How does a small helical protein grip a surface made largely of loops? This site on a SnoaL-like domain-containing protein from Gammaproteobacteria mixes aromatic and aliphatic side chains, which favor burial, with acidic groups and exposed backbone, which need hydrogen-bond partners once water is displaced.

The target sequence is: MTPKQVVLGFWDAMRSNDFAKASDWLAADFEGYWPQSSELTVGRDNFTAVNAEYPANGVWEFALNSIVCEGDTVVTDVSVTDSVLKGRVITFHTVVDGLIQKQTEFWPDPFEAPAWRSQWIQVVSNN

The starting design, a 64-residue minibinder, is: MTEEEKEIIDAILDPLMKELREVSRKSRANGGNNSEEETARYIALVREIRFLAKRRGYGFPPFQ

Computed backbone of the complex, before any changes:
Amino acid sequence: MTPKQVVLGFWDAMRSNDFAKASDWLAADFEGYWPQSSELTVGRDNFTAVNAEYPANGVWEFALNSIVCEGDTVVTDVSVTDSVLKGRVITFHTVVDGLIQKQTEFWPDPFEAPAWRSQWIQVVSNN
Amino acid sequence: MTEEEKEIIDAILDPLMKELREVSRKSRANGGNNSEEETARYIALVREIRFLAKRRGYGFPPFQ
């Protein structure tokens, strides 16, 4: 499988909300890193637990907005919602031997458009 | 923010987070087939937790 195909399979498994199934796409010594909080999670079981224990209104919905690939690096932009919480995650996946070896995830926060530059921009709708 | 203010916020957050996790477990177990009351409680908890988490300096999602 190409690195792109591996990452697409991972996100398809995430859509099931069976995070143990999604962890089968990860290397056994997988590292997930959140630079914003300096947190590192290691291994399939920790990945599964973090996602399964994260509070949700029912199930998580994942929508792939964009995917770009260069060599063994795949970057995804995914919208995430449980119909109450709404997030967007930018993930750098490193694929080795048909498995995701590591991920670096950013969870940008939305913020209100500041007034000081309003004359030069348009505020647009998005979901 | 003083250390005392952080401790006060964390003391308020802890029971709210525990309740949110319990509401979430029940909702996940029934596939999101929640009553209006259950949905309203989830929304209220999320709002309160986000407000306090942001003030505390915790990021999004508020459950670091």

All structures and binding changes described here come from computer prediction, not from laboratory measurement. Each variant is made from the best design so far, the incumbent, and compared with it; mutations always belong to the binder.

What does Phe60Asn do in the binder's C-terminal loop, where the phenylalanine only grazes target Asp109?

Result: Predicted affinity is about the same, and the starting design remains the incumbent. Asn60 forms a hydrogen bond to target Asp109, which may merely replace a bond to water.

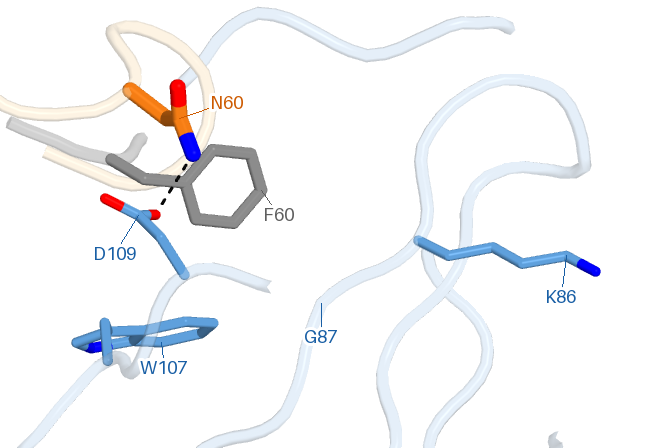
Phe60Asn, with the old side chain in gray, the new one in orange, and target residues including Trp107 and Asp109 in blue. Only one of the repeated predictions is pictured each time, with dashes for its possible hydrogen bonds; the text counts only contacts that most of the models share.

Binder Arg50, in helix 2, lightly brushes target Leu85. What follows from Arg50Lys?

Result: Predicted binding hardly changes, so arginine stays. Lys50 keeps the positive charge but has no lasting target contact, suggesting that the light touch contributes little.

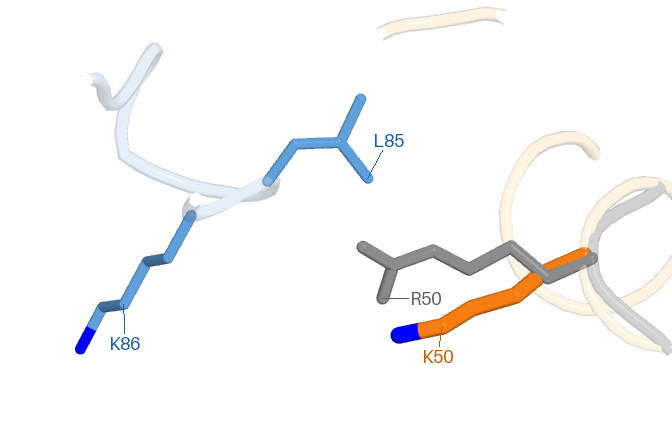
Arg50Lys beside target Leu85 and Lys86.

How does Pro62Gln fare, replacing a loop proline in marginal contact with target Tyr54?

Result: The variant is predicted to bind about as well as the incumbent and is set aside. Gln62 skims target Tyr54 and Trp107, probably burying too little surface to matter.

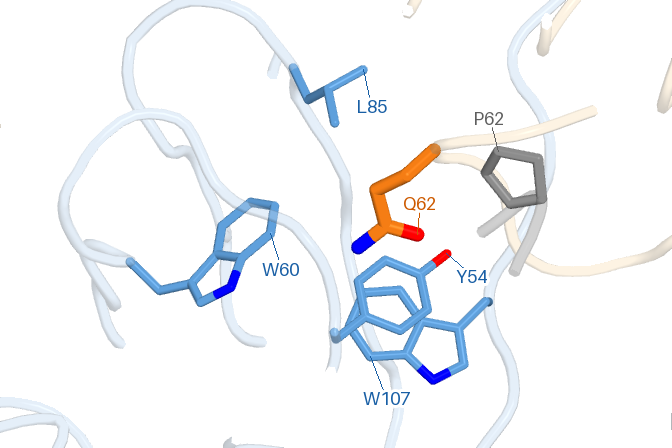
Pro62Gln near target Tyr54 and Trp107, with the old binder overlaid on the new pose.

Next door in the binder loop, Pro61 rests against target Tyr54. What is the effect of Pro61Ile?

Result: Predicted affinity holds level, and proline is retained. Ile61 lies against target Trp107 instead, apparently trading one hydrophobic contact for another of similar worth.

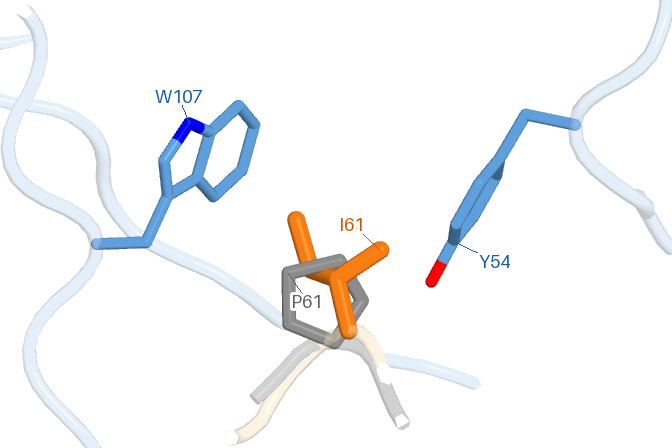
Pro61Ile with target Tyr54 and Trp107.

What happens when Ser24Lys, Phe60Leu and Phe63Gln come together? Ser24, in helix 1, sits against target Pro55 and Ala56 and hydrogen-bonds to the latter's backbone. In the binder loop, Phe60 grazes target Asp109, while Phe63 covers target Tyr54 and Pro55.

Result: Predicted affinity falls sharply, and the variant is dropped. It has no reliable modelled placement on the target. Crowding at position 24 or loss of the ring at 63 could be responsible, but the effects cannot be separated.

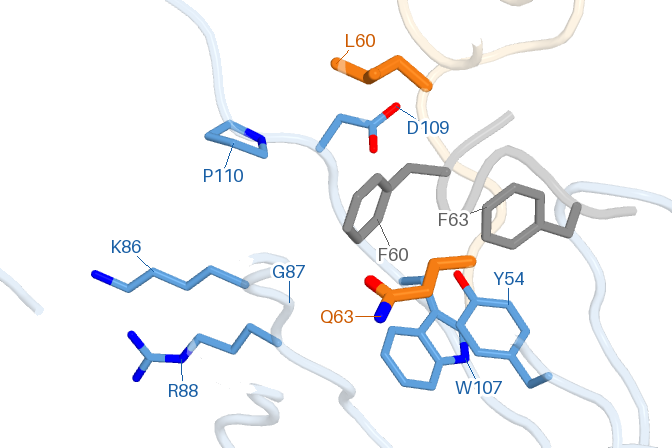
Phe63Gln and Phe60Leu overlaid on the earlier design's pose, near target Tyr54, Trp107 and Asp109.

Binder Arg28, in helix 1, hydrogen-bonds to the backbone of target Tyr54. How does Arg28Lys compare?

Result: This variant is predicted to bind more tightly and becomes the incumbent. Lys28 bonds to the backbones of target Ala52 and Tyr54 and lies against target Ala56. Its compact ammonium group probably fits among these carbonyl oxygens better than arginine's broad, flat tip.

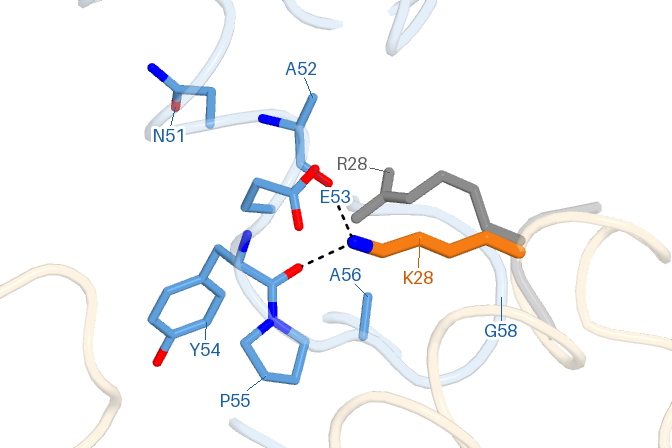
Arg28Lys among target Ala52, Tyr54 and Ala56.

With Lys28 in place, what does Pro61Phe do to the loop position that rests on target Tyr54?

Result: There is no clear change in predicted affinity, and the incumbent stands. Phe61 touches target Tyr54, Trp60, Lys86, Gly87 and Trp107, so a wider footprint alone does not ensure a predicted gain.

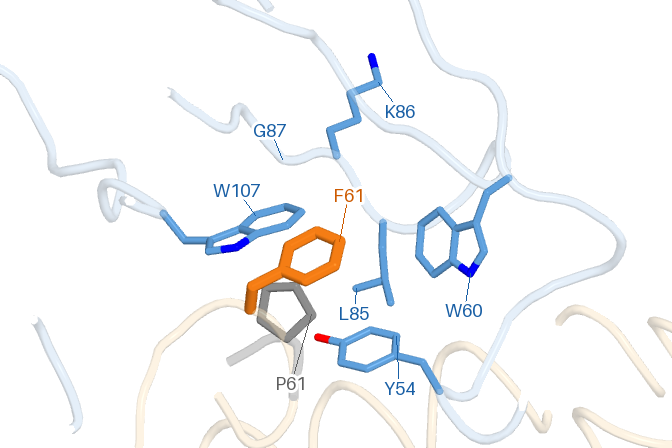
Pro61Phe with target Tyr54, Trp60, Lys86, Gly87 and Trp107.

What if Pro61Phe is joined by Leu20Tyr and Pro62Leu? Leu20, in helix 1, leans on target Pro55, while the loop prolines meet target Tyr54, Pro62 only faintly.

Result: Predicted affinity rises, and all three mutations enter the incumbent. Tyr20 stays on target Pro55. Phe61 bonds through its backbone to target Tyr54 and contacts target Lys86, Gly87 and Trp107, while Leu62 nestles against target Trp34, Gln36 and Trp107. New hydrogen bonds also link the binder's Phe60 backbone to target Asp109, and binder Gln64 to target Tyr54. The loop seems better seated, though no single mutation can take the credit, and Pro61Phe alone is neutral.

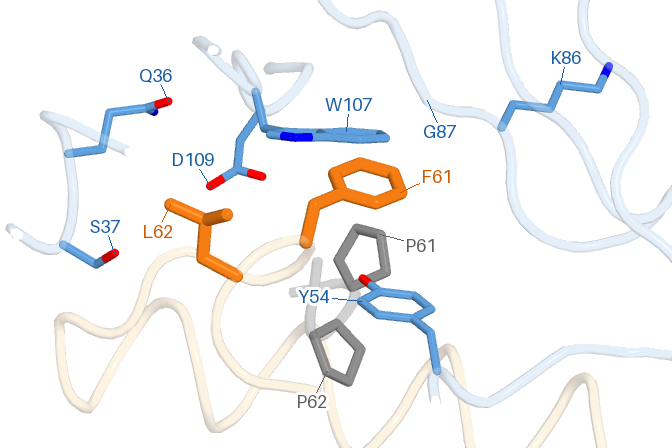
Pro61Phe and Pro62Leu with target Gln36, Tyr54 and Trp107.

How do Ser27His, Ile43Trp and Phe61Ile act together? Ser27, in helix 1, hydrogen-bonds to target Asn57 and the Gly58 backbone, and Ile43, in helix 2, contacts target Val84. The loop's Phe61 bonds to target Tyr54 and meets target Lys86, Gly87 and Trp107.

Result: The combination is predicted to weaken binding greatly and is discarded. No trustworthy bound arrangement emerges. Since the starting design tolerates Ile61, the added bulk at 27 or 43 is a plausible, unproven cause.

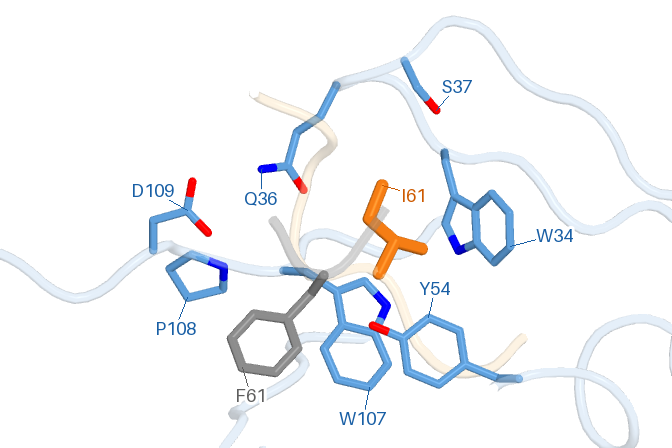
Phe61Ile near target Trp34, Tyr54 and Trp107.

The binder's terminal Gln64 lies against target Tyr54 and hydrogen-bonds to it. What does Gln64Glu bring?

Result: Predicted affinity is lower, so glutamine stays. Glu64 makes no persistent target contact. Its side chain cannot donate a hydrogen bond, and its negative charge may suit this already acidic site poorly.

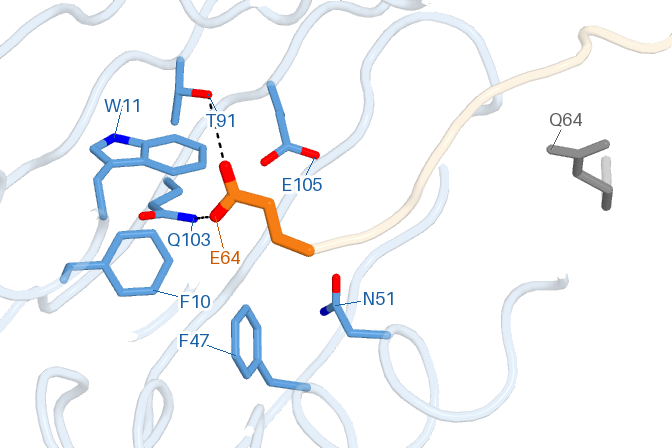
Gln64Glu, with the old binder overlaid on the new pose and target residues including Phe10, Trp11 and Phe47.

What about Tyr42Trp in helix 2? The tyrosine fits against target Ala56, Asn57, Asp82 and Val84, hydrogen-bonding to Asp82 and to the backbone of Asn57.

Result: The variant is predicted to bind far more weakly, and tyrosine is kept. The binder can no longer be placed with confidence. Tryptophan is larger and lacks the hydroxyl, so it probably spoils both the fit and the hydrogen bonding.

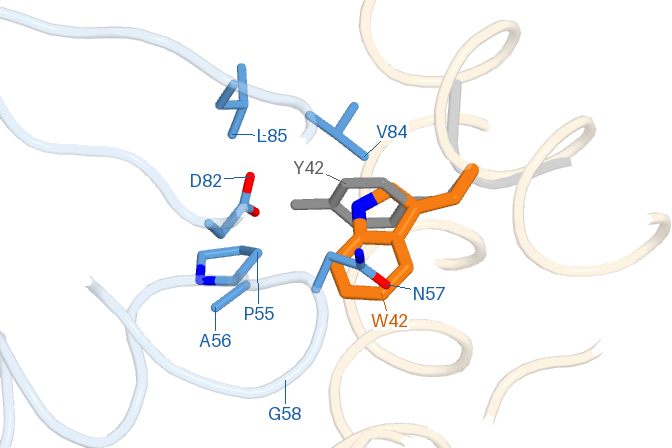
Tyr42Trp overlaid on the earlier design's pose, among target Asn57, Asp82 and Val84.

How does Phe61Met affect the loop, where the ring meets target Lys86, Gly87 and Trp107 and the backbone bonds to target Tyr54?

Result: Predicted binding is essentially unchanged, leaving Phe61 in place. Met61 contacts target Tyr54, Gly87 and Trp107, and its backbone bonds to target Tyr54 and Asp109. A flexible hydrophobic chain appears to serve as well as a ring.

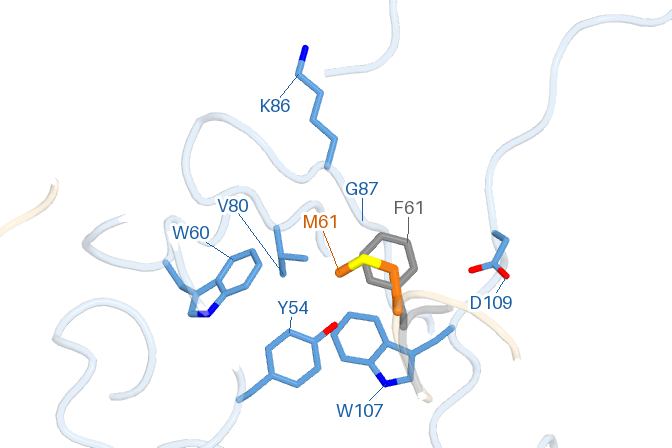
Phe61Met with target Tyr54, Gly87, Trp107 and Asp109.

What comes of combining Arg21Gln, Ser24Ala and Arg50Tyr? In helix 1, Arg21 now just reaches target Pro55, while Ser24 sits on that proline and bonds to the target's Ala56 backbone. Arg50, in helix 2, brushes target Leu85 and Lys86.

Result: Predicted affinity stays roughly level, and none is adopted. Gln21 grazes target Pro55, Ala24 still sits on it, and Tyr50 skims target Pro110. Binder Phe61 gains contact with target Leu85 and a backbone bond to target Asp109, while binder Lys28 loses a contact with target Pro55. The serine's hydrogen bond looks dispensable, unless the gains mask its loss.

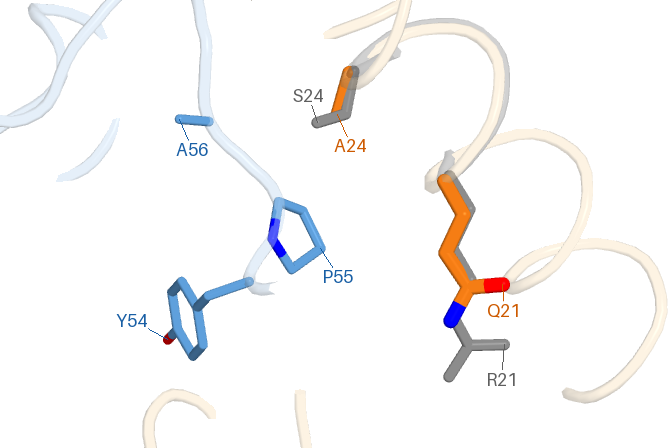
Ser24Ala and Arg21Gln beside target Tyr54, Pro55 and Ala56.

And Tyr20Lys with Phe61Val and Gln64Asn? Tyr20, in helix 1, rests on target Pro55. In the binder loop, Phe61 meets target Lys86, Gly87 and Trp107, and both it and Gln64 bond to target Tyr54.

Result: Predicted affinity falls, and the incumbent holds. Lys20 still touches target Pro55, and Val61 and Asn64 keep the bonds to target Tyr54. Val61 adds target Asp109 but leaves Lys86 and Gly87. Binder Tyr42 loses its bond to the target's Asn57 backbone, and binder Val46 parts from target Leu85, so the mutations together may unsettle helix 2.

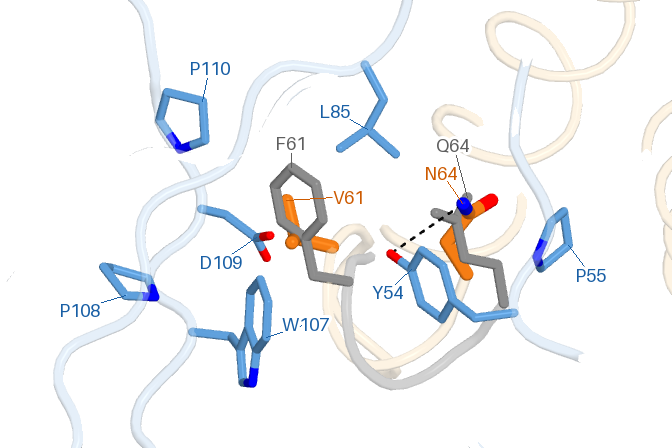
Phe61Val and Gln64Asn with target Tyr54, Leu85, Trp107 and Asp109.

How does a variant carrying Lys28Gln, Val46His and Leu62Met compare? Lys28, in helix 1, bonds to the target backbone at Ala52 and Tyr54 and touches Pro55 and Ala56. Val46, in helix 2, meets target Leu85, and the loop's Leu62 meets target Trp34, Gln36 and Trp107.

Result: Predicted affinity is much lower, and the variant is rejected. His46 and Met62 keep their predecessors' partners, and binder Phe61 adds contact with target Asp109, but Gln28 loses target Ala52 and Pro55. Removing the charge at 28 or putting polar histidine against a leucine could each contribute.

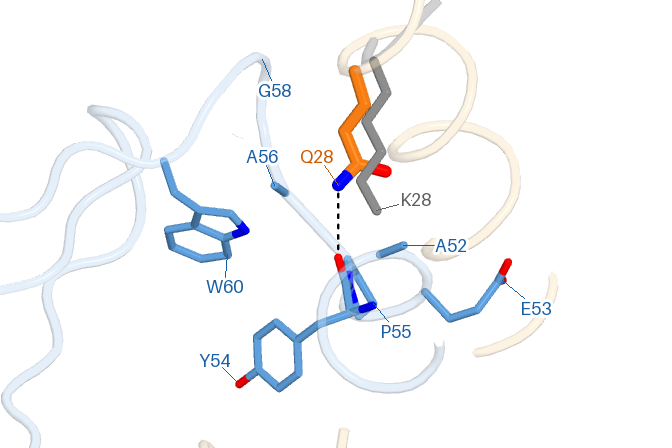
Lys28Gln among target Ala52, Tyr54, Pro55 and Ala56.

Binder Phe51, in helix 2, has no consistent contact with the target. What does Phe51Val do?

Result: It is predicted to strengthen binding greatly, and this variant becomes the incumbent. Val51 has no consistent target contact either, although the binder's Phe61 backbone gains a bond to target Asp109. That bond also appears in variants that bring no gain, so the contacts do not explain the result. Perhaps the smaller side chain lets the binder's own loop settle differently.

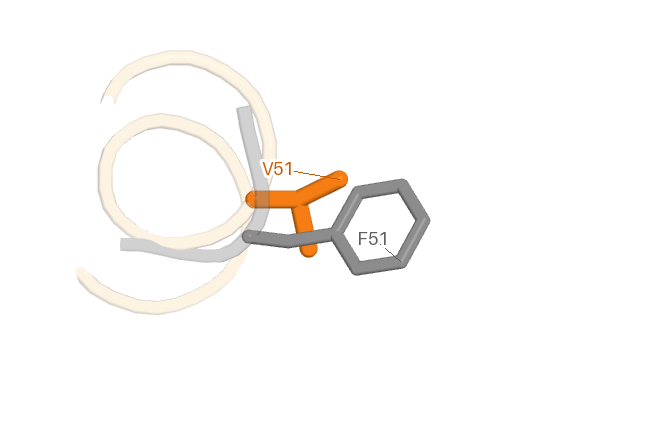
Phe51Val, with no target residue near enough to be drawn.

With Val51 beside it, how does Arg50Leu fare in helix 2, where arginine only brushes target Leu85?

Result: Predicted affinity falls steeply, so arginine remains. Leu50 has no stable target contact, and binder Gln64 picks up target Pro55, neither of which explains the drop. Lysine is tolerated earlier, as is tyrosine in combination, so this position may need a polar tip, or Val51 may have changed its requirements.

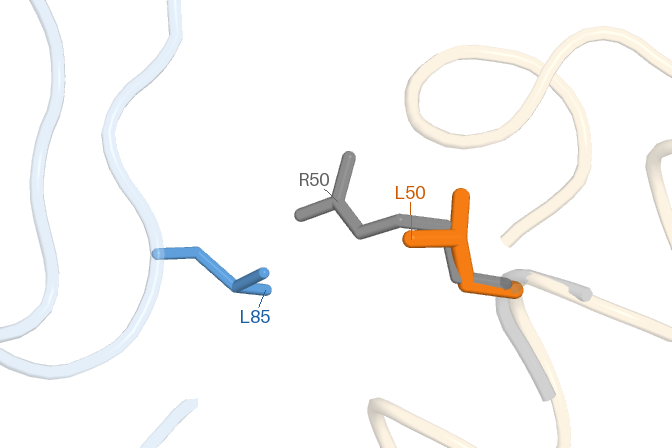
Arg50Leu beside target Leu85.

Binder Ser27, in helix 1, lies against target Asn57 and hydrogen-bonds to it and to the target's Gly58 backbone. What is the effect of Ser27Val?

Result: The variant is predicted to bind much more weakly, and serine is retained. Its position on the target is uncertain. Valine has no hydroxyl for those bonds, and its branched side chain probably crowds the target loop.

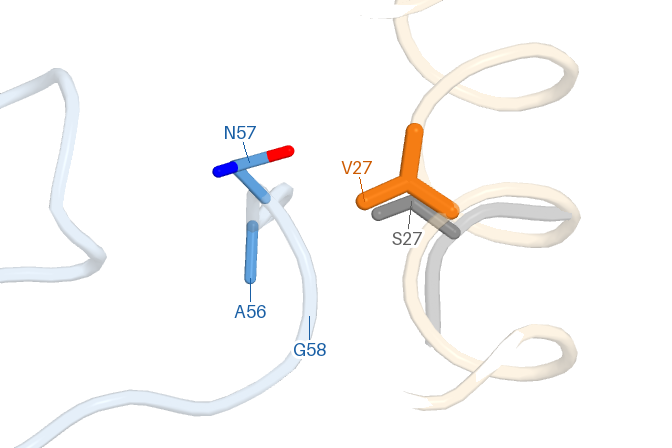
Ser27Val overlaid on the earlier design's pose, beside target Ala56, Asn57 and Gly58.

The best design overall carries Leu20Tyr, Arg28Lys, Phe51Val, Pro61Phe and Pro62Leu, and is predicted to bind far more tightly than the starting design.

Its sequence is: MTEEEKEIIDAILDPLMKEYREVSRKSKANGGNNSEEETARYIALVREIRVLAKRRGYGFFLFQ

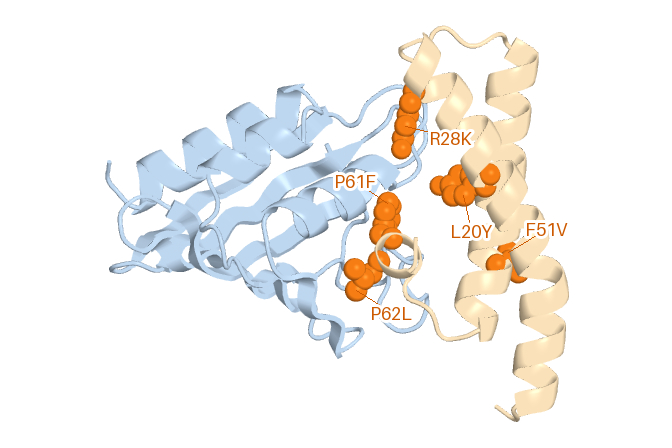
The whole final complex, with the target in pale blue, the binder in pale orange, and side chains that differ from the start as orange spheres.

What, then, does this target want from a binder? Along the target stretch from Ala52 to Gly58, the predictions favor closely fitted polar groups that bond to exposed backbone: a small serine at binder position 27, lysine at 28, and tyrosine at 42, which also reaches target Asp82. Around them, binder Tyr20, Ile43 and Val46 cover the target's nonpolar Pro55, Val84 and Leu85, respectively.

In the binder's C-terminal loop, the predictions favor hydrophobic side chains at 61 and 62 against target Trp107 and its surroundings, with phenylalanine or methionine serving at 61, and a neutral glutamine at 64 beside target Tyr54. They also favor valine over phenylalanine at binder position 51, outside the contact surface. They argue against valine at 27, tryptophan at 42, leucine at 50 and glutamate at 64. Added bulk at 24 or 43, glutamine at 28 and histidine at 46 are also suspect, though that evidence comes only from combined mutations.